Researcher: The target is a transport-associated OB type 2 domain-containing protein: MFLPGERRGDELRTLLGAGTARAGDSGDGPVDVLLRPDDVTLAADGDTNAAVEWSRYEGGTRLYAARLDDGPLLKVRTNHETHLAPGERVSARITAGHPLAAFPRESA

The starting nanobody, numbered sequentially along its chain, is: QVQLVESGGGSVQAGGSLRLSCAASGKTSSIYVYGWFRQAPGKEREGVAALFVDDGETYYADSVKGRFTVSLDNAKNTVYLQMNSLKPEDTALYYCAALVTDTDSSGKPVTKPYWGQGTQVTVSA

Structure prediction before any mutation:
Amino acid sequence: MFLPGERRGDELRTLLGAGTARAGDSGDGPVDVLLRPDDVTLAADGDTNAAVEWSRYEGGTRLYAARLDDGPLLKVRTNHETHLAPGERVSARITAGHPLAAFPRESA
Amino acid sequence: QVQLVESGGGSVQAGGSLRLSCAASGKTSSIYVYGWFRQAPGKEREGVAALFVDDGETYYADSVKGRFTVSLDNAKNTVYLQMNSLKPEDTALYYCAALVTDTDSSGKPVTKPYWGQGTQVTVSA
């Protein structure tokens, strides 16, 4: 998915918290961050920022769709330890242990 | 090191379809993500679709999900955007983009973005 963010050095600041940018020479400023379903964690506690819309089994994992309060629909993959119902309020946070892909935004 | 050339833009009625193409040339083996972006007049550029070359996984903006499909012909280094059920809100200049692994002035690996010049899509009511 595409998520708006701000690049500050190798940090990507987003509504889902901070992620690490791949090293690059594009400079600081607004970016579009690409998030894979494995880059985000949902929790039923903490400061909630999303609501679960649906989920489905996908071969040993569960894929959740969670609507950010002021943003897009997230796709998040989990390993069965969390059972979240449609309508449930959740905290969605970037938890990737690897650098994320980000495209710089250019003004028109 | 990488050049991107878009084609396939044009005018279409609402409900119609268009297929955009983006031909990549140069050091195309270093491309690890292709993206489609769009910018409407007076608005910021927004991400539309992306494709990871390594596993072929695709991602879409909410506004186009179920209507647009990104695909890659890796043998031709050409990425496509199939746009179905077009709406007037889809009117924009559409850009192809790529993220490339490259080398900085110190010889260290870095990621560089490359952009095409854009192709206009106009959807009339």

Modeller: All structures and outcomes here are unverified predictions from a structural model, not measurements.

Researcher: What does G35D+Y59M do to the nanobody?

Modeller: It is far inferior by the score, with no reliable pose. G35 in CDR1 originally grazes target F103, and Y59 in CDR2 lies against target M1, R36 and P37. A charge beside a phenyl ring may be costly, but either change could be responsible.

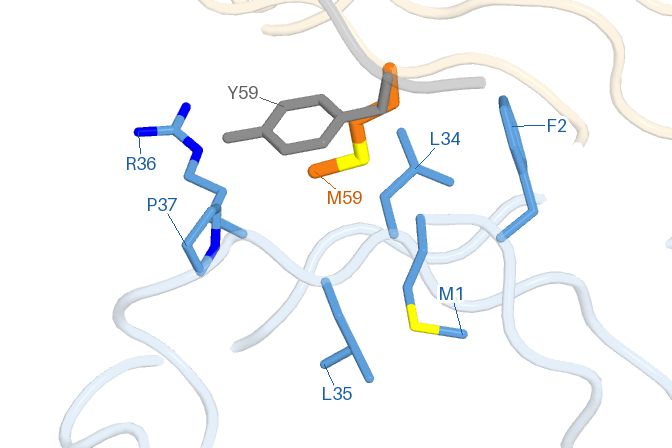
Y59M near target M1, R36 and P37, with the old side chain gray, the new one orange and target residues blue. In every panel, a dashed line is a polar contact in that particular model; the description keeps to bonds found in a majority of the models.

Researcher: And F52Y+K108R?

Modeller: The score is essentially level, so the start remains the working design. Tyrosine keeps this CDR2 position's packing against target L34 and R36. Neither lysine nor arginine at CDR3 position 108 steadily contacts the target.

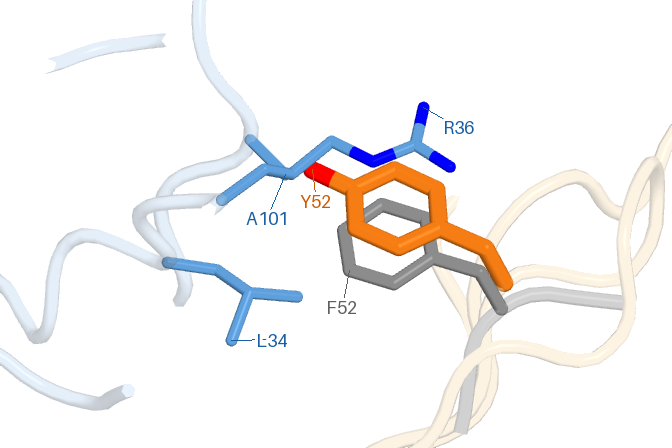
F52Y beside target L34 and R36.

Researcher: How does A97L+T111L+P113M fare in CDR3?

Modeller: It is computed to be strongly unfavorable, and no dependable pose emerges. The original A97 touches target F103, P113 touches target P104, and T111 rests on target R22 while making a backbone hydrogen bond with target A23. Three larger side chains may crowd this surface.

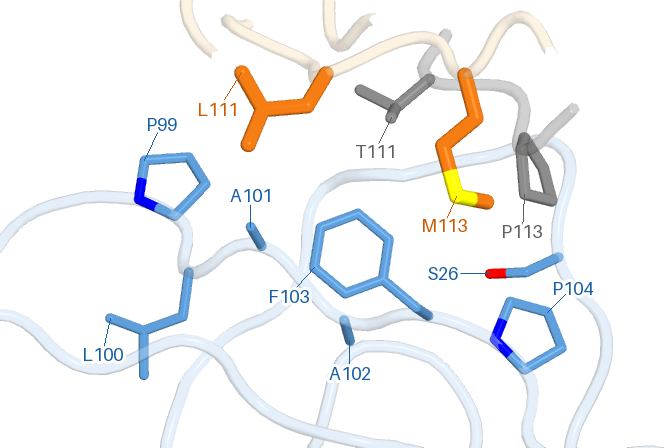
T111L and P113M with target S26, F103 and P104.

Researcher: What about Y32F+T101D+K108R?

Modeller: It roughly ties, and is not kept. In CDR1, phenylalanine retains tyrosine's packing on target R22 and adds target A101. In CDR3, aspartate turns a glancing contact with target R22 into a salt bridge, while R108 stays unengaged. The contacts don't explain the lack of gain.

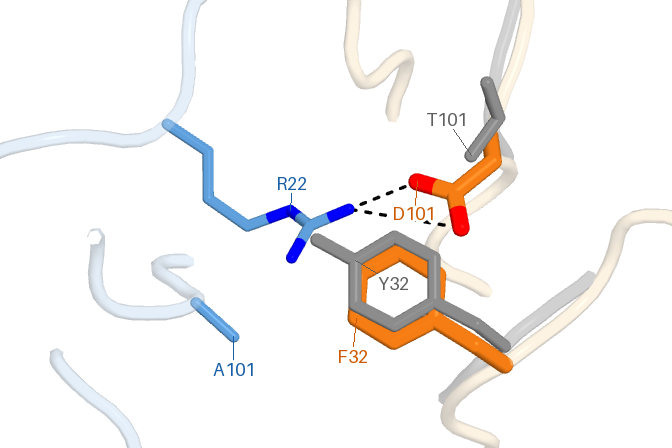
Y32F and T101D near target R22 and A101.

Researcher: And G35A+T101D?

Modeller: This is superior by the score and becomes the working design. Alanine's methyl group packs against target F103, which glycine only grazed, and D101 again pairs with target R22. Binder R45 also gains a hydrogen bond to the backbone of target R105. The earlier tie with D101 hints that alanine matters, though it is not isolated.

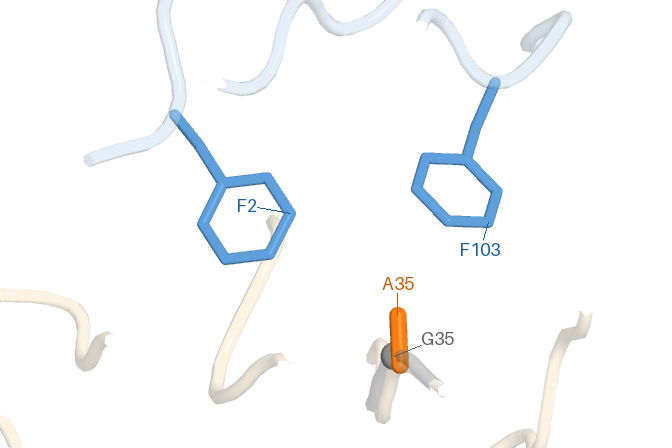
G35A beside target F2 and F103.

Researcher: What happens with D55W+Y59W+L99M?

Modeller: The combination is computed to be highly unfavorable. W55 in CDR2 gives up aspartate's salt bridge with target R36, and W59 trades target R36 and P37 for M1 and F2. In CDR3, methionine adds target A102 to leucine's contacts with target A101 and F103, but binder A35 loses its packing. The lost charge pair plausibly contributes.

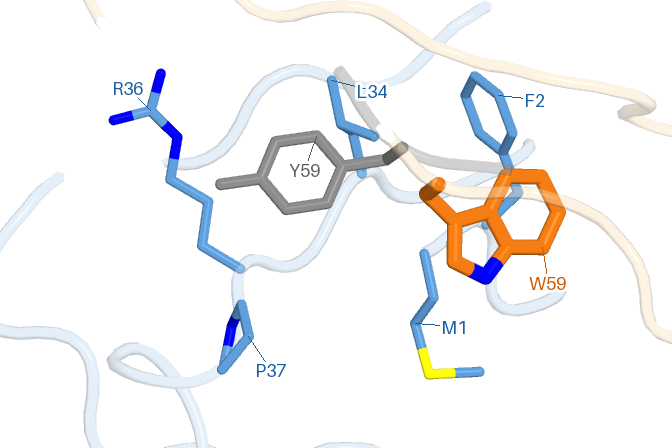
Y59W among target M1, F2, R36 and P37.

Researcher: How about A35M+Y59K+V110N?

Modeller: By the score it is far inferior, and its placement is uncertain. Methionine may be too long for alanine's space beside target F103. Lysine could bring positive charge near target R36, and asparagine replaces a CDR3 valine that lay against target A23 and G24.

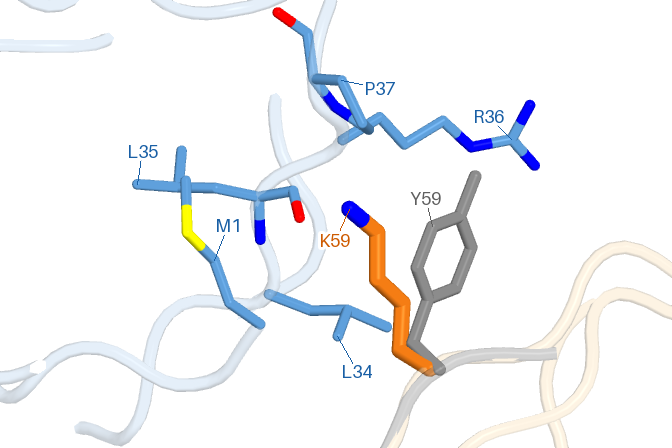
Y59K laid onto the earlier design's pose, near target R36 and P37.

Researcher: And F52Y+D55E+P113Y?

Modeller: That is computed to be unfavorable. Y52 keeps its packing and E55 keeps the salt bridge with target R36, but Y113 moves from target P104 to A102 and F103. Binder R45 loses its hydrogen bond and binder Y59 leaves target R36, suggesting a subtly disturbed fit.

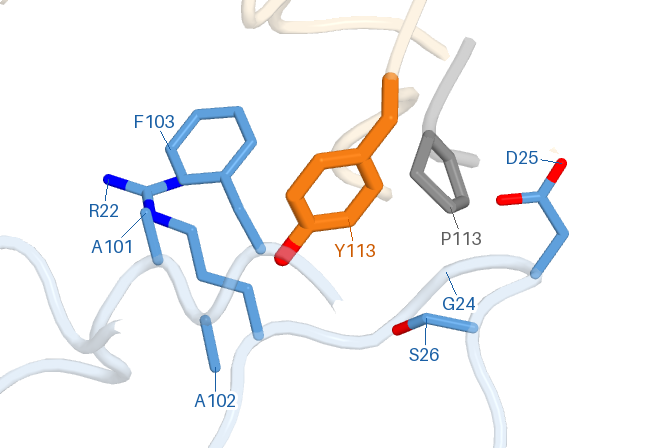
P113Y near target A102 and F103.

Researcher: What does F52Y+P109F give?

Modeller: The score hardly moves, and the working design stands. Y52 still lies against target L34 and R36. At CDR3 position 109, phenylalanine only brushes target A23, as proline did, so the larger ring finds little to cover.

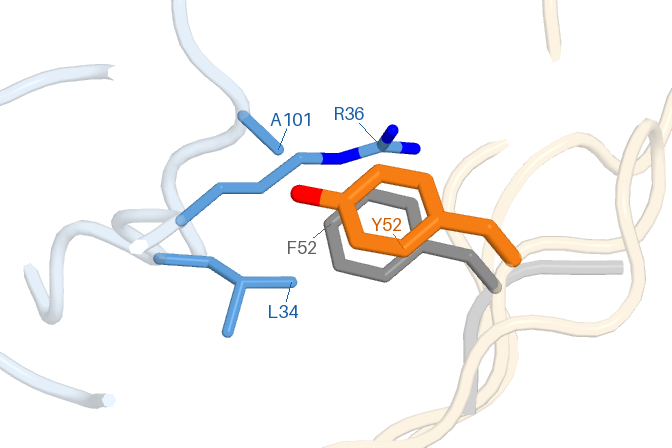
F52Y with target L34, R36 and A101.

Researcher: How does Y32F+D102E+K112R compare?

Modeller: It is computed to be favorable and becomes the working design. F32 still packs on target R22, although it loses tyrosine's hydrogen bond there and the contact with target A101. In CDR3, R112 preserves lysine's salt bridge with target D25, and position 102 remains unengaged. Binder V33 gains packing on target L34, and binder T111 on target R22, but the contacts single out no cause.

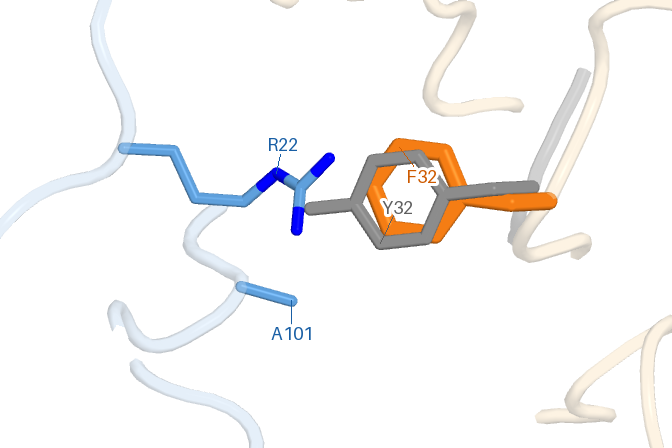
Y32F next to target R22 and A101.

Researcher: And L99M+T111V?

Modeller: These leave the design far inferior by the score. M99 again extends to target A102. Valine resembles threonine in shape and keeps the backbone bond with target A23, but lacks the hydroxyl, and the hydrogen bond to target R22 disappears. That loss may matter, though methionine could also be responsible.

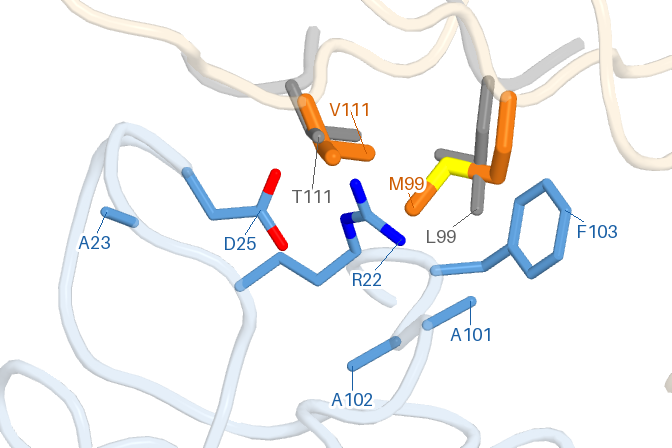
T111V and L99M with target R22, A23, A102 and F103.

Researcher: What about A50R+F52Y+T111N?

Modeller: The set is computed to be strongly unfavorable, with no trustworthy pose. A50 in CDR2 sits against target F2 and L34, a hydrophobic patch likely to suit arginine poorly. Asparagine may also disrupt threonine's bonding with target R22. Y52 has been tolerated before, making it less suspect.

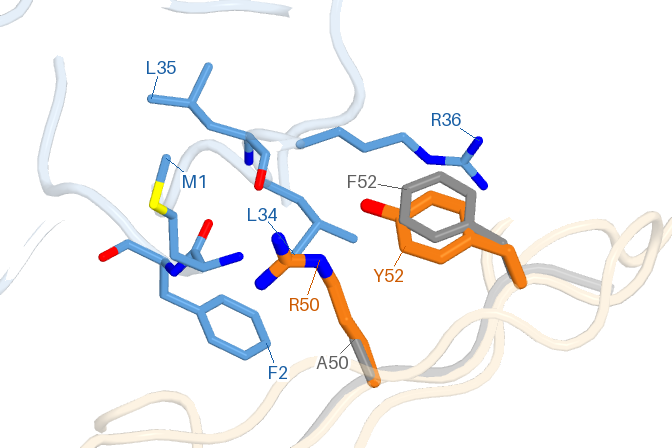
A50R and F52Y laid onto the earlier design's pose, near target F2, L34 and R36.

Researcher: And F52L+D54S+L99S?

Modeller: Its score is far inferior, and no convincing pose forms. The changes remove a ring from target L34 and R36, a CDR2 salt bridge from target R36, and leucine's hydrophobic cover from target A101 and F103. Their costs cannot be separated.

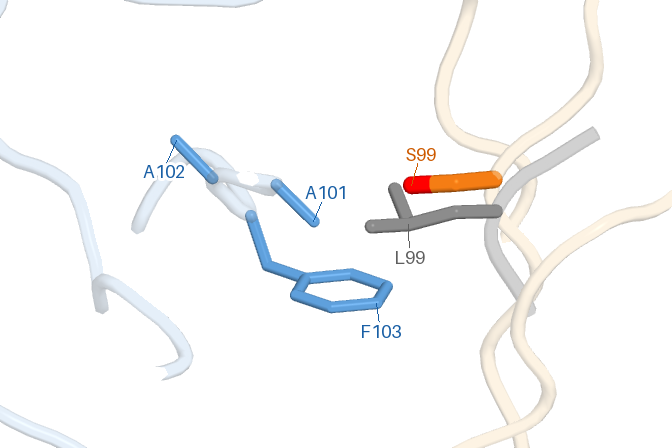
L99S beside target A101, A102 and F103.

Researcher: How does F32L+F52Q+A97F do?

Modeller: It is computed to be very unfavorable, leaving the pose unresolved. Rings that lay against target R22 and R36 are gone, and aromatic faces generally suit arginine. Phenylalanine at 97 may also overfill alanine's space beside target F103.

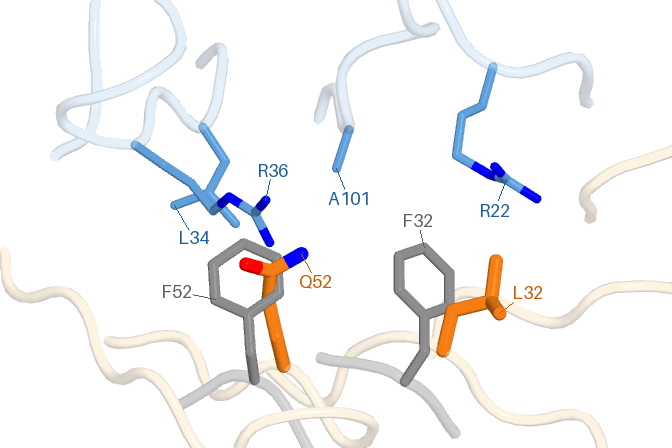
F52Q and F32L near target R22, L34 and R36.

Researcher: What about F32L+A50M+Y59N?

Modeller: It comes out about even by the score and is not adopted. L32 only skims target R22, and N59 exchanges target R36 and P37 for M1. M50 keeps target F2 and L34 and also reaches M1, perhaps compensating. The rings at binder positions 32 and 59 seem dispensable in this combination.

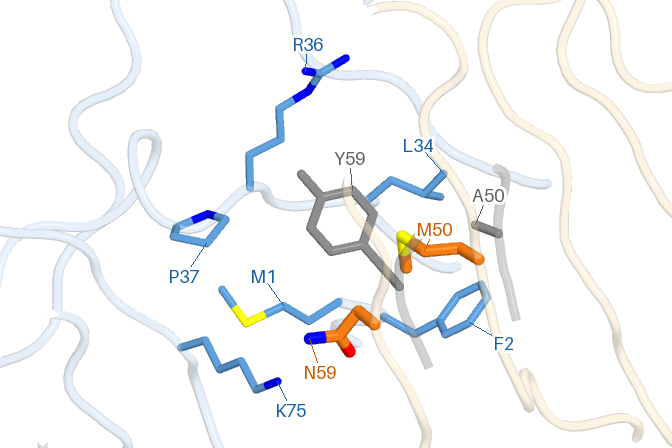
A50M and Y59N among target M1, F2, L34 and R36.

Researcher: And F52Y+Y59W+P113K?

Modeller: This design is far inferior by the score. Y52 adds hydrogen bonds to the backbone of target M1 and L35, W59 shifts to target M1 and F2, and K113 bonds with target D25 and S26. However, binder V33 and A35 both lose target F103. New polar bonds apparently cannot replace that central packing.

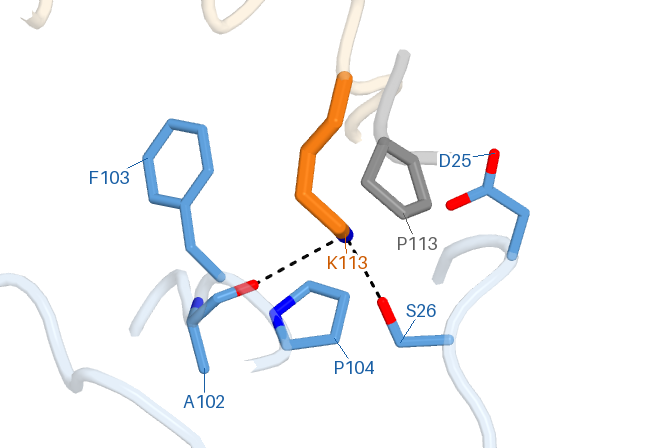
P113K near target D25, S26, F103 and P104.

Researcher: What does A50T+D101A+V110N do?

Modeller: It is computed to be unfavorable. T50 retains alanine's contacts with target F2 and L34, and N110 stays on target G24 while adding hydrogen bonds to target D25. Alanine at binder position 101 gives up the salt bridge with target R22, a plausible but unisolated cost.

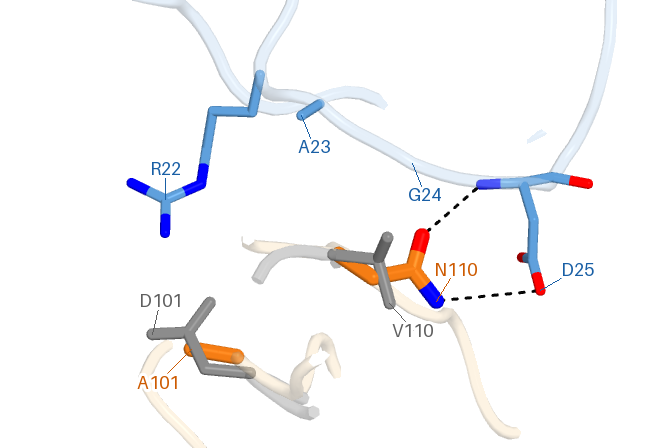
V110N and D101A near target R22, G24 and D25.

Researcher: And F52W+D55K+T111D?

Modeller: By the score, that is far inferior. W52 keeps its packing on target L34 and R36, but K55 cannot pair with that arginine as aspartate did. D111 gains a salt bridge with target R22 while losing the backbone bond with target A23. Both losses may contribute.

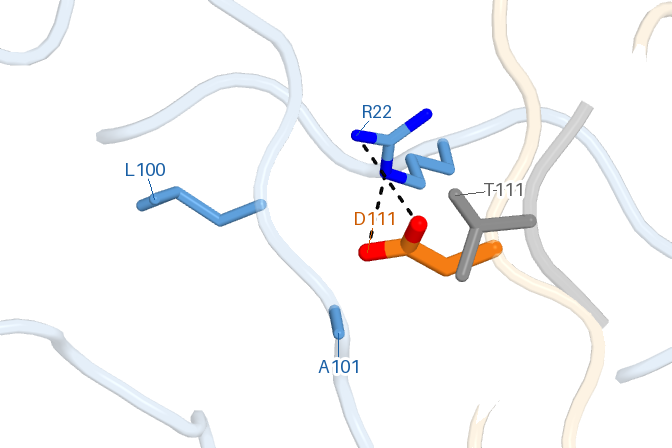
T111D near target R22, with the old binder laid onto the new pose.

Researcher: How does F52Y+D54G+E57W fare?

Modeller: It is superior by the score and becomes the working design. Glutamate at CDR2 position 57 had no steady target contact, whereas tryptophan covers target L34, R36 and P37. Y52 keeps its packing, binder Y59 moves to target M1 and F2, and binder R45 gains a salt bridge with target D32. G54 gives up its bridge to target R36, but binder D55 retains one. The broader packing plausibly outweighs that loss, though no change is isolated.

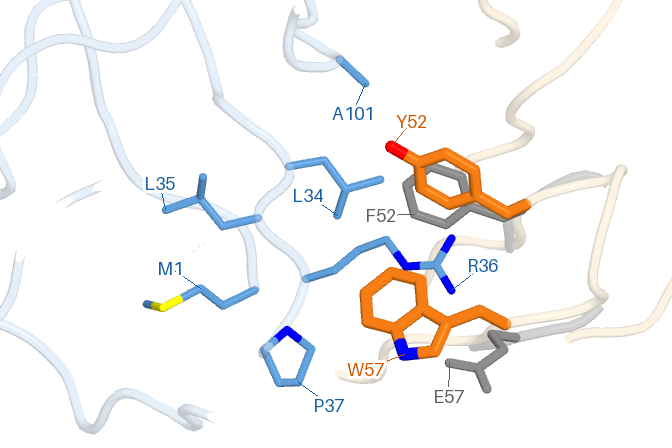
E57W and F52Y against target L34, R36 and P37.

Researcher: Which design is best overall?

Modeller: That last one, carrying Y32F+G35A+F52Y+D54G+E57W+T101D+D102E+K112R. It is far superior to the start by the score, with a confidently predicted interface: QVQLVESGGGSVQAGGSLRLSCAASGKTSSIFVYAWFRQAPGKEREGVAALYVGDGWTYYADSVKGRFTVSLDNAKNTVYLQMNSLKPEDTALYYCAALVDETDSSGKPVTRPYWGQGTQVTVSA

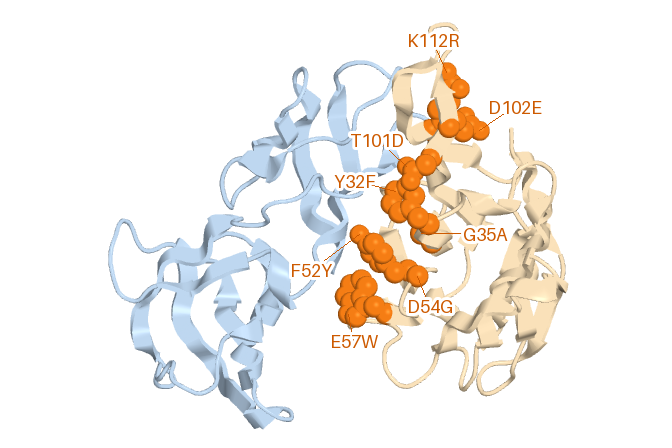
The final complex, with the target pale blue, the binder pale orange and side chains that differ from the start as orange spheres.

Researcher: What does this target want from a binder?

Modeller: The predictions favor close hydrophobic packing around target F103, supplied by binder V33, A35, F37, A97, L99 and W115, with small side chains at 35 and 97. Target F2 and L34 suit an uncharged residue at binder position 50. Aromatic rings at binder positions 52 and 57 cover target L34 and R36.

Around that core, they favor complementary charges: binder D55 with target R36, binder D101 with target R22, binder R112 with target D25, and binder E44 and R45 with target R105 and D32 respectively. Binder T111, bonded to target R22 and A23, and binder P113, against target P104, look worth preserving.

They argue against bulk or charge at binder position 35, larger residues at 97, removing the acid at 55, and replacing L99, T111 or P113. Every design with such a change is inferior by the score, although each also carries other changes. Extra contacts appear to be a poor trade when they displace the packing on target F103.